# Designing a minibinder against glutathione reductase

How can a small protein grip a surface where acidic side chains sit among exposed aromatic rings? Covering the rings sheds water favorably, but covering a carboxylate is costly unless it gains a polar partner. This site on glutathione reductase from Eubacteriales poses that problem to a 71-residue minibinder, which meets it with two helices and a connecting loop.

Target sequence, possibly one domain of the enzyme: MEKLKAYLKNPCDQTLDALWEDSGSLFWVDWRDYDDAIVQYADGYLEDGDAVSAQVRDSSLERGFDMVITMGDKQVTVPYADSHADRDTTLIALSGILAPKYQLRWFMETLGGDTLAFCLLPAAAWAELEQEYTKPVVDFYFQPVTPESKMFALSMDEVWNLLEARREQNPTA

Starting binder: SSKEEQEKAIEKLERKFERMMKKRKEKKKKRKQEEERYKKYYKFDEEDEEESDRRFYNLFMKQLDRILKSF

Predicted structure:
């Protein structure tokens, strides 16, 4: 949390370098990551007494498997397309089951890569950050993962358009 | 000067690219170590990998070109 706050307070190369390497703040997802591994990464950020897990099982569908995410009494079968799994659908389902206690956000400095960083915090912690640094600033750098999110599925043109929009909206500009 | 501003922008982009490259390499090494466990369900062929690399480098080049044209 210390390096995350330092970056939000003063976004620059030095605070970015510190945050980039802070495994206490960010976990990283590659476009080739296994979907149950992504859930395992997220589990490491939950408070004591909370846990999230995934179970993979064979499926007759073209994708070959189903994945079920479990948190306490809640379960969700990840709603993949019949033909393939994808990291966006995994991340969206994960974000959904972690709500409302936790909120998953995409670190927007990783927009344009094929390895993206995410920050998972209690919803109360996000609220505290928004009070201290304002909601526009926090949202600019850490975008909530929602059912409408598109991350790995962005086309090259969509990535470019988002990068251009970020340059225009940059609060440090 | 405009040349100094351009050089600073290029250095910033190069540093961003190096940060991303470092994470890409770390993930690729880790994935190779775990590949046999998940081979049943995941098949990422060499063509998919080449496409991902091409997109990554094309985006870098597009950003660089923008900087060169802006100054």
């Amino acid at each position: 949390m210390e390096k995350l706050k330092a970056y939000l307070k003063n976004p620059c190369d030095q605070t970015l370098d510190a945050l980039w390497e802070d495994s206490g703040s960010l976990f990283w997802v590659d476009w080739r990551d296994y979907d149950d591994a992504i859930v395992q990464y997220a589990d490491g950020y939950l408070e004591d007494g909370d846990a999230v897990s995934a179970q993979v099982r064979d499926s007759s569908l073209e994708r070959g498997f189903d994945m079920v995410i479990t948190m306490g009494d809640k379960q969700v079968t990840v709603p993949y397309a019949d033909s393939h799994a994808d990291r966006d659908t995994t991340l969206i389902a994960l974000s959904g089951i972690l709500a409302p206690k936790y909120q998953l956000r995409w670190f927007m400095e990783t927009l344009g890569g094929d390895t993206l960083a995410f920050c998972l915090l209690p919803a109360a912690a996000w609220a505290e950050l928004e009070q201290e640094y304002t909601k526009p600033v926090v949202d600019f750098y850490f975008q909530p993962v929602t059912p409408e999110s598109k991350m790995f599925a962005l086309s090259m043109d969509e990535v470019w358009n988002l990068l251009e929009a970020r340059r225009e909206q940059n609060p440090t500009a | 000067s405009s040349k100094e501003e351009q050089e600073k922008a290029i250095e910033k982009l190069e540093r961003k690219f190096e940060r991303m490259m470092k994470k890409r390499k770390e993930k690729k090494k880790k994935r190779k170590q775990e590949e046999e466990r998940y081979k049943k369900y995941y098949k990422f062929d060499e063509e998919d990998e080449e496409e991902s690399d091409r997109r990554f480098y094309n985006l870098f080049m597009k950003q660089l070109d923008r900087i060169l044209k802006s100054f």

Every structure and outcome here comes from computation, with nothing measured at the bench. Each trial mutates the current lead, initially the starting binder, and is judged against it.

## Trial 1

What happens on changing arginine 24 to histidine and aspartate 48 to glutamate? In helix 1, Arg24 forms a salt bridge with target Asp114; in helix 2, Asp48 rests against target Trp31.

Prediction: The pair is predicted to impair binding. His24 hydrogen-bonds to Asp114, Glu48 only grazes Trp31, and binder Ser52 loses its bond to Asp114. Poorer pairing of that carboxylate may be the cost.

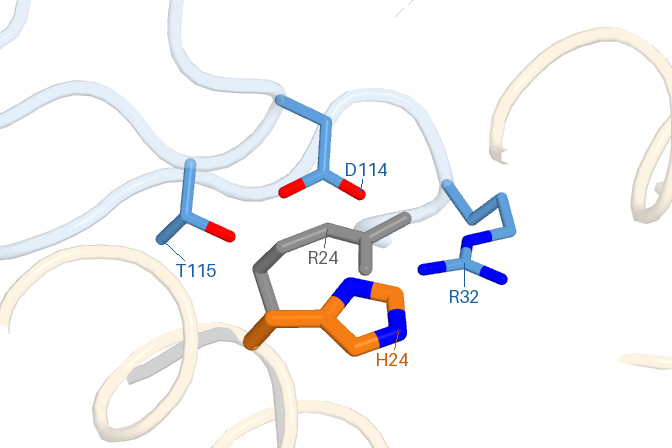
Arginine 24 to histidine, with the old side chain gray, the new one orange, and target Arg32, Asp114 and Thr115 blue. Only one of the repeated predictions is pictured each time, with dashes for its possible hydrogen bonds; some don't hold up in repeat predictions, and the text doesn't count them.

## Trial 2

How does helix 2 respond to serine 52 to isoleucine and leucine 59 to tryptophan? Ser52 hydrogen-bonds to target Trp31 and Asp114, while Leu59 lies against target Gly112, Val159 and Leu163.

Prediction: The complex is predicted to be greatly destabilized. No reliable pose emerges, so new contacts cannot be read. Lost hydrogen bonds and crowding by larger side chains are both plausible causes.

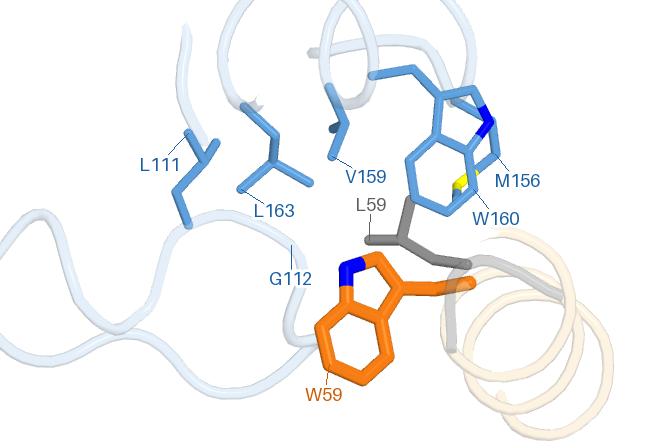
Leucine 59 to tryptophan, near target Gly112, Val159, Trp160 and Leu163.

## Trial 3

What follows from arginine 19 to isoleucine and glutamate 35 to arginine in helix 1? Arg19 pairs with target Asp13 and Asp17 and touches Leu16 and Trp20; Glu35 brushes target Tyr34.

Prediction: Modelled binding is essentially unchanged, and the current lead stays. Ile19 retains only Trp20, and Arg35 remains peripheral. A new salt bridge from binder Lys16 to target Glu109 may offset those lost.

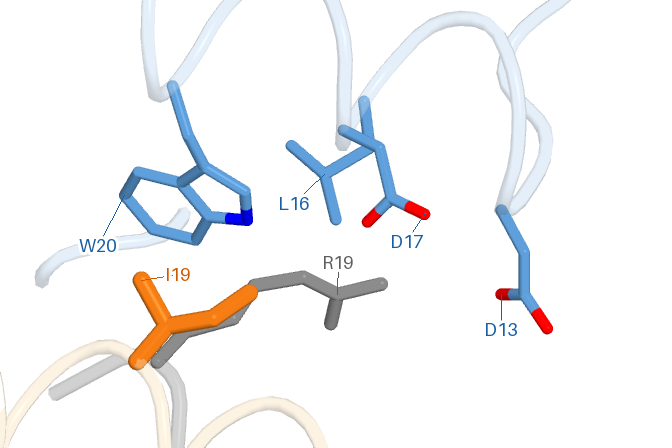
Arginine 19 to isoleucine, with target Asp13, Leu16, Asp17 and Trp20.

## Trial 4

What is the effect of phenylalanine 44 to tyrosine and glutamate 49 to aspartate? The loop's Phe44 leans on target Trp31 and Arg32, and Glu49 in helix 2 packs and pairs with that arginine.

Prediction: Computed stability holds about level, and neither mutation is kept. Tyr44 adds a hydrogen bond to target Arg87, while the shorter Asp49 keeps the salt bridge but loses the packing. These changes may cancel.

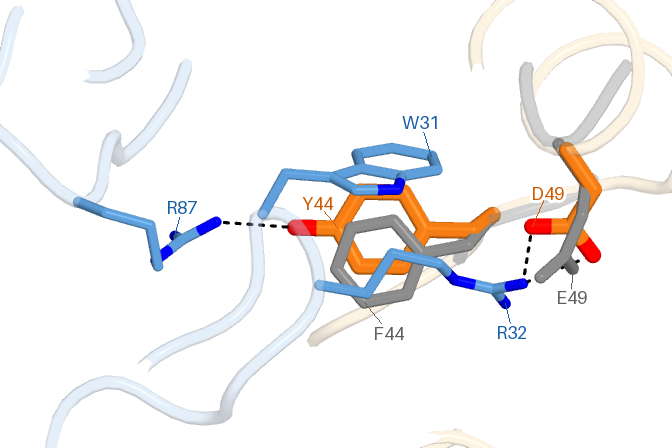
Phenylalanine 44 to tyrosine and glutamate 49 to aspartate, with target Trp31, Arg32 and Arg87.

## Trial 5

What about phenylalanine 44 to glutamine and glutamate 49 to tyrosine? These replace the same ring beside target Trp31 and the same acid paired with target Arg32.

Prediction: This combination is predicted to destabilize the complex. Gln44 finds no lasting partner, and Tyr49 touches Arg32 without balancing its charge. A new salt bridge from binder Asp45 to target Arg87 apparently cannot compensate.

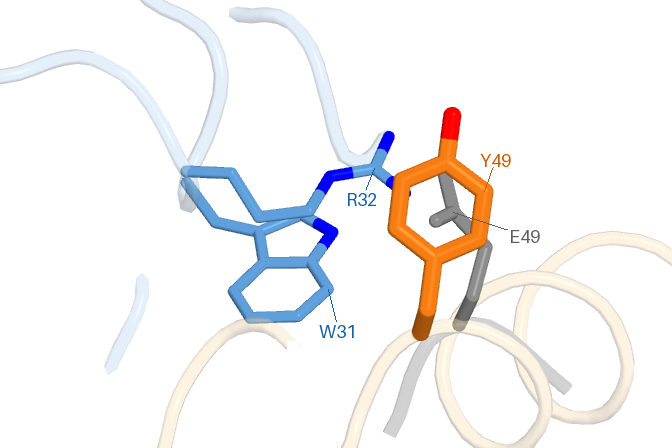
Glutamate 49 to tyrosine, beside target Trp31 and Arg32.

## Trial 6

How do arginine 15 to glutamate and phenylalanine 44 to methionine fare? Arg15, in helix 1, forms a salt bridge with target Asp13; Phe44 covers target Trp31 and Arg32.

Prediction: Binding is expected to be impaired. Met44 preserves the ring's contacts, but Glu15 puts a negative charge beside Asp13, and binder Tyr38 loses its hydrogen bond to target Asp36. Charge repulsion probably contributes.

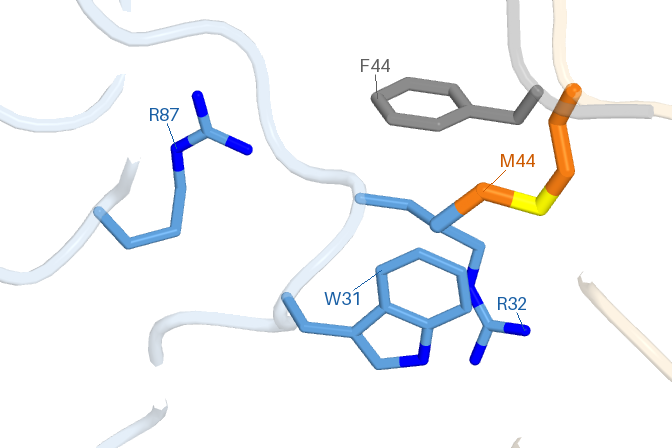
Phenylalanine 44 to methionine, with target Trp31, Arg32 and Arg87.

## Trial 7

What comes of aspartate 48 to glutamate with phenylalanine 56 to methionine? In helix 2, Asp48 touches target Trp31 and Phe56 lies over target Gly113.

Prediction: The pair is predicted to stabilize the complex greatly, and both mutations enter the current lead. Glu48 still meets Trp31, Met56 reaches target Asp114, and binder Arg31 and Glu34 gain contacts with target Tyr34. Flexible methionine may fit this glycine-rich target loop better than a rigid ring, though neither mutation is tested alone.

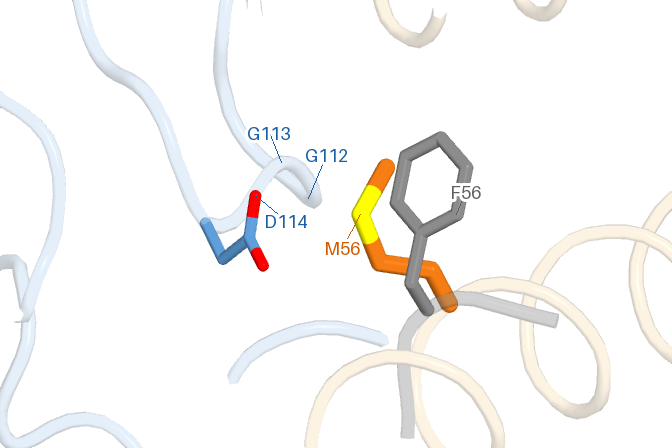
Phenylalanine 56 to methionine, against target Gly112, Gly113 and Asp114.

## Trial 8

What if arginine 24 to histidine accompanies serine 52 to alanine? From different helices, both original residues engage target Asp114, and Ser52 also hydrogen-bonds to target Trp31.

Prediction: Binding is predicted to be severely impaired. His24 offers Asp114 a hydrogen bond in place of a salt bridge, while Ala52 touches Trp31 but has no hydroxyl for either bond. As in trial 1, the carboxylate seems short of partners.

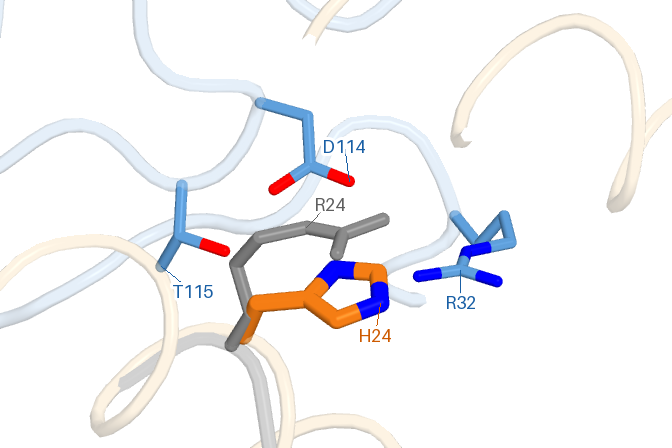
Arginine 24 to histidine, near target Arg32, Asp114 and Thr115.

## Trial 9

How does helix 1 take methionine 20 to leucine and tyrosine 41 to methionine? Met20 touches target Trp20, Thr110 and Gly113. Binder Tyr41 nestles among target Val56, Asp58, Gly64 and Phe65, hydrogen-bonding to Asp58.

Prediction: A large destabilization is computed. Leu20 loses Thr110, Met41 holds no steady contact, and several binder contacts with target Tyr34 and Asp36 disappear. The tyrosine may anchor this end of the helix.

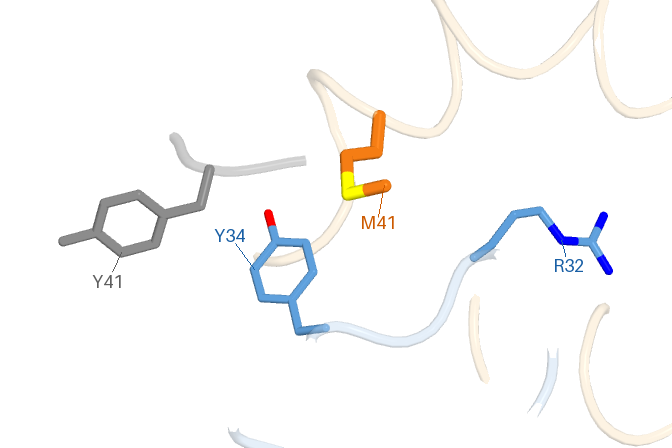
Tyrosine 41 to methionine, with the old binder overlaid on the new pose and target Arg32 and Tyr34 drawn.

## Trial 10

What results from combining arginine 24 to histidine with tyrosine 41 to methionine? In helix 1, Arg24 pairs with target Asp114, and Tyr41 occupies the patch around target Asp58 and Phe65.

Prediction: Together they are predicted to impair binding sharply. The binder cannot be placed with confidence, perhaps because two separate attachment points are disturbed at once.

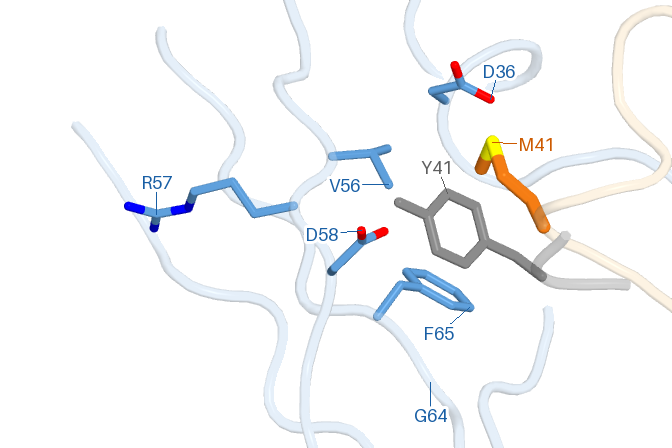
Tyrosine 41 to methionine, near target Val56, Asp58, Gly64 and Phe65.

## Trial 11

What do lysine 30 to arginine and tyrosine 42 to tryptophan do? Lys30 in helix 1 grazes the target's own Tyr41. In the binder's loop, Tyr42 contacts target Tyr34 and Phe65 and hydrogen-bonds to the backbone and side chain of Asp35.

Prediction: They are predicted to destabilize the complex substantially. Arg30 has no steady partner, and Trp42 keeps the aromatic contacts but loses both hydrogen bonds. A larger ring probably cannot replace a well-placed hydroxyl.

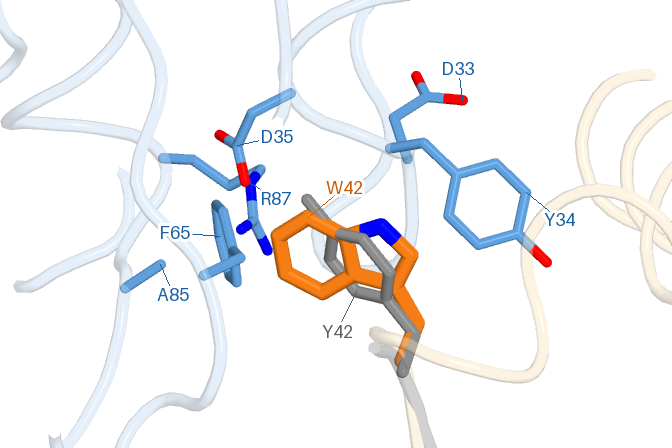
Tyrosine 42 to tryptophan, among target Tyr34, Asp35 and Phe65.

## Trial 12

Where do phenylalanine 44 to tyrosine and glutamate 50 to lysine take the design? The loop's Phe44 now rests on target Arg32 and Tyr34, while Glu50 in helix 2 has no regular target contact.

Prediction: The pair is predicted to improve binding and joins the current lead. Tyr44 only skims Arg32 and Lys50 has no steady partner, so their contacts do not explain the gain. A more positive binder might suit this acidic target at longer range.

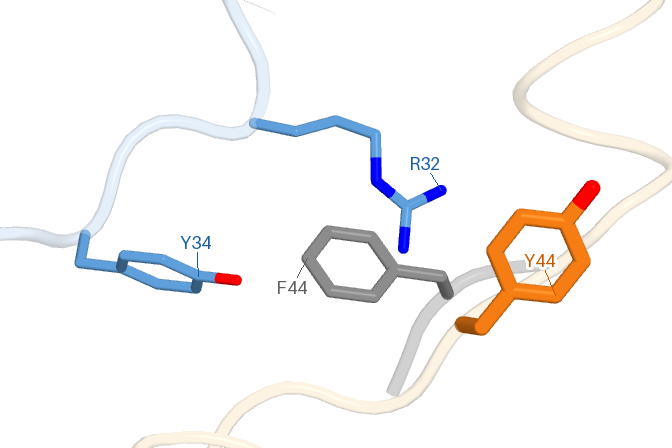
Phenylalanine 44 to tyrosine, with target Arg32 and Tyr34.

## Trial 13

What happens with lysine 16 to glutamate and glutamate 48 to serine? Lys16 in helix 1 lightly touches target Glu109, Leu111 and Leu163; Glu48 in helix 2 lies against target Trp31.

Prediction: Modelled binding is heavily impaired. Glu16 has no lasting contact, Ser48 still meets Trp31, and binder Arg31 loses its hold on target Tyr34. Repulsion from Glu109 is possible, although the shorter side chain at 48 could also matter.

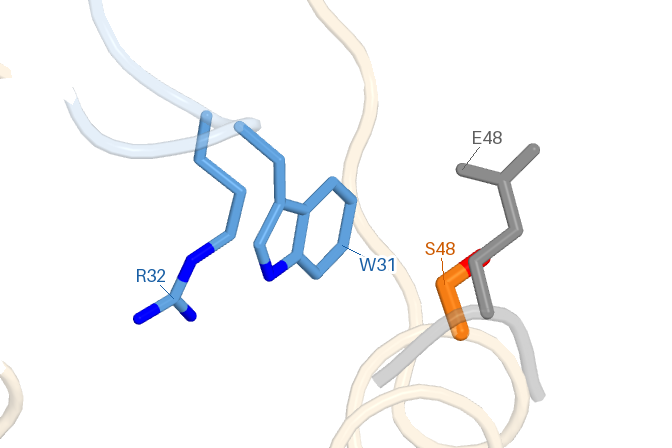
Glutamate 48 to serine, beside target Trp31 and Arg32.

## Trial 14

How do lysine 27 to leucine and tyrosine 41 to phenylalanine affect helix 1? Lys27 pairs with target Asp33 and hydrogen-bonds to the target's Tyr41 and Trp28 backbone. Binder Tyr41 directs its hydroxyl at target Asp58.

Prediction: The complex is expected to be strongly destabilized. Leu27 still lies along target Trp28, Asp30 and Thr115, and Phe41 against Asp58 and Phe65, but their polar bonds vanish. Packing alone appears insufficient at one or both positions.

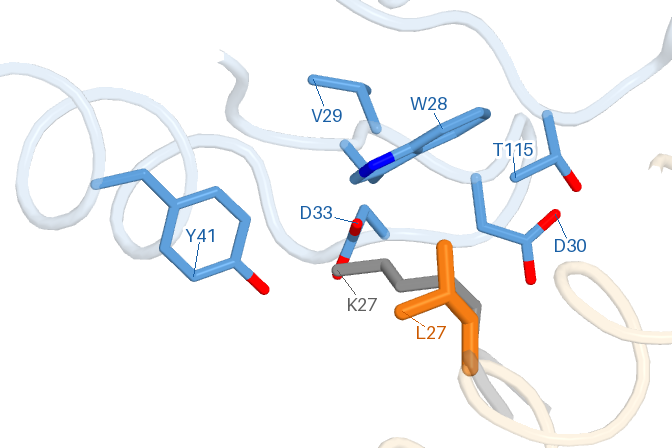
Lysine 27 to leucine, with target Trp28, Asp30, Asp33, Tyr41 and Thr115.

## Trial 15

What is the result of glutamate 35 to tyrosine and lysine 40 to tyrosine? In helix 1, Glu35 brushes target Tyr34 and Lys40 forms a salt bridge with target Asp58.

Prediction: Computed binding stays about the same, and the current lead is retained. Tyr35 hardly meets Tyr34, and Tyr40 makes no steady contact. The lost salt bridge may be worth little, as is common when water competes for both charges.

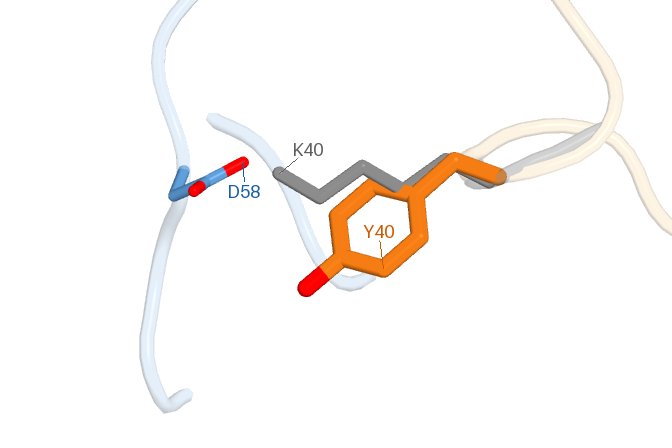
Lysine 40 to tyrosine, near target Asp58.

## Trial 16

What does tyrosine 41 to methionine do alongside aspartate 45 to lysine? Binder Tyr41 ends helix 1 against target Asp58 and Phe65; the loop's Asp45 makes a backbone hydrogen bond with target Arg32.

Prediction: These mutations are predicted to impair binding greatly. Met41 touches target Tyr34 and Val56 but leaves Asp58 and Phe65, while Lys45 disengages. Losing the tyrosine probably contributes, and a positive charge near Arg32 may add to the cost.

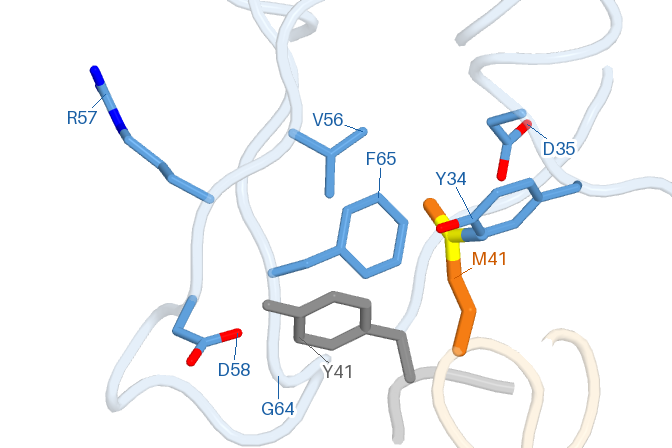
Tyrosine 41 to methionine, with target Tyr34, Val56, Asp58 and Phe65.

## What does this target want from a binder?

The best design comes from trial 12 and is predicted to bind far better than the start. It carries aspartate 48 to glutamate and phenylalanine 56 to methionine from trial 7, plus phenylalanine 44 to tyrosine and glutamate 50 to lysine.

Final binder: SSKEEQEKAIEKLERKFERMMKKRKEKKKKRKQEEERYKKYYKYDEEEEKESDRRMYNLFMKQLDRILKSF

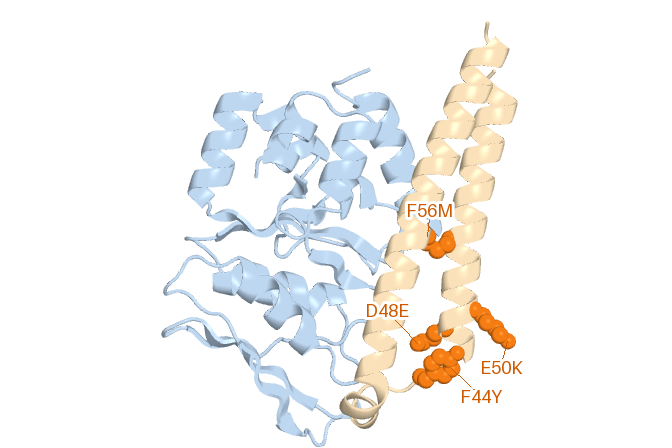
The final complex, with the target pale blue, the binder pale orange and the side chains that differ from the start as orange spheres.

The predictions favor side chains that both pack and supply a polar partner, though paired mutations make each position's role an inference. Along helix 1, that means positive residues at 15, 24 and 27, facing target Asp13, Asp114 and Asp33. Around the turn, it means tyrosines at 41 and 42, whose rings meet target Phe65 while their hydroxyls reach Asp58 and Asp35.

In helix 2, the favored combination is Glu48 against target Trp31, an acid at 49 for target Arg32, and a small hydroxyl at 52 between Trp31 and Asp114. Flexible Met56 and moderately sized, hydrophobic Leu59 follow along the target's glycine-rich loop. Binder positions 19, 35 and 40 appear more tolerant.

The predictions disfavor designs that put acids at 15 or 16, histidine at 24, or extra bulk at 52 and 59 together, and those that strip the polar groups from 27, 41, 42 or 52.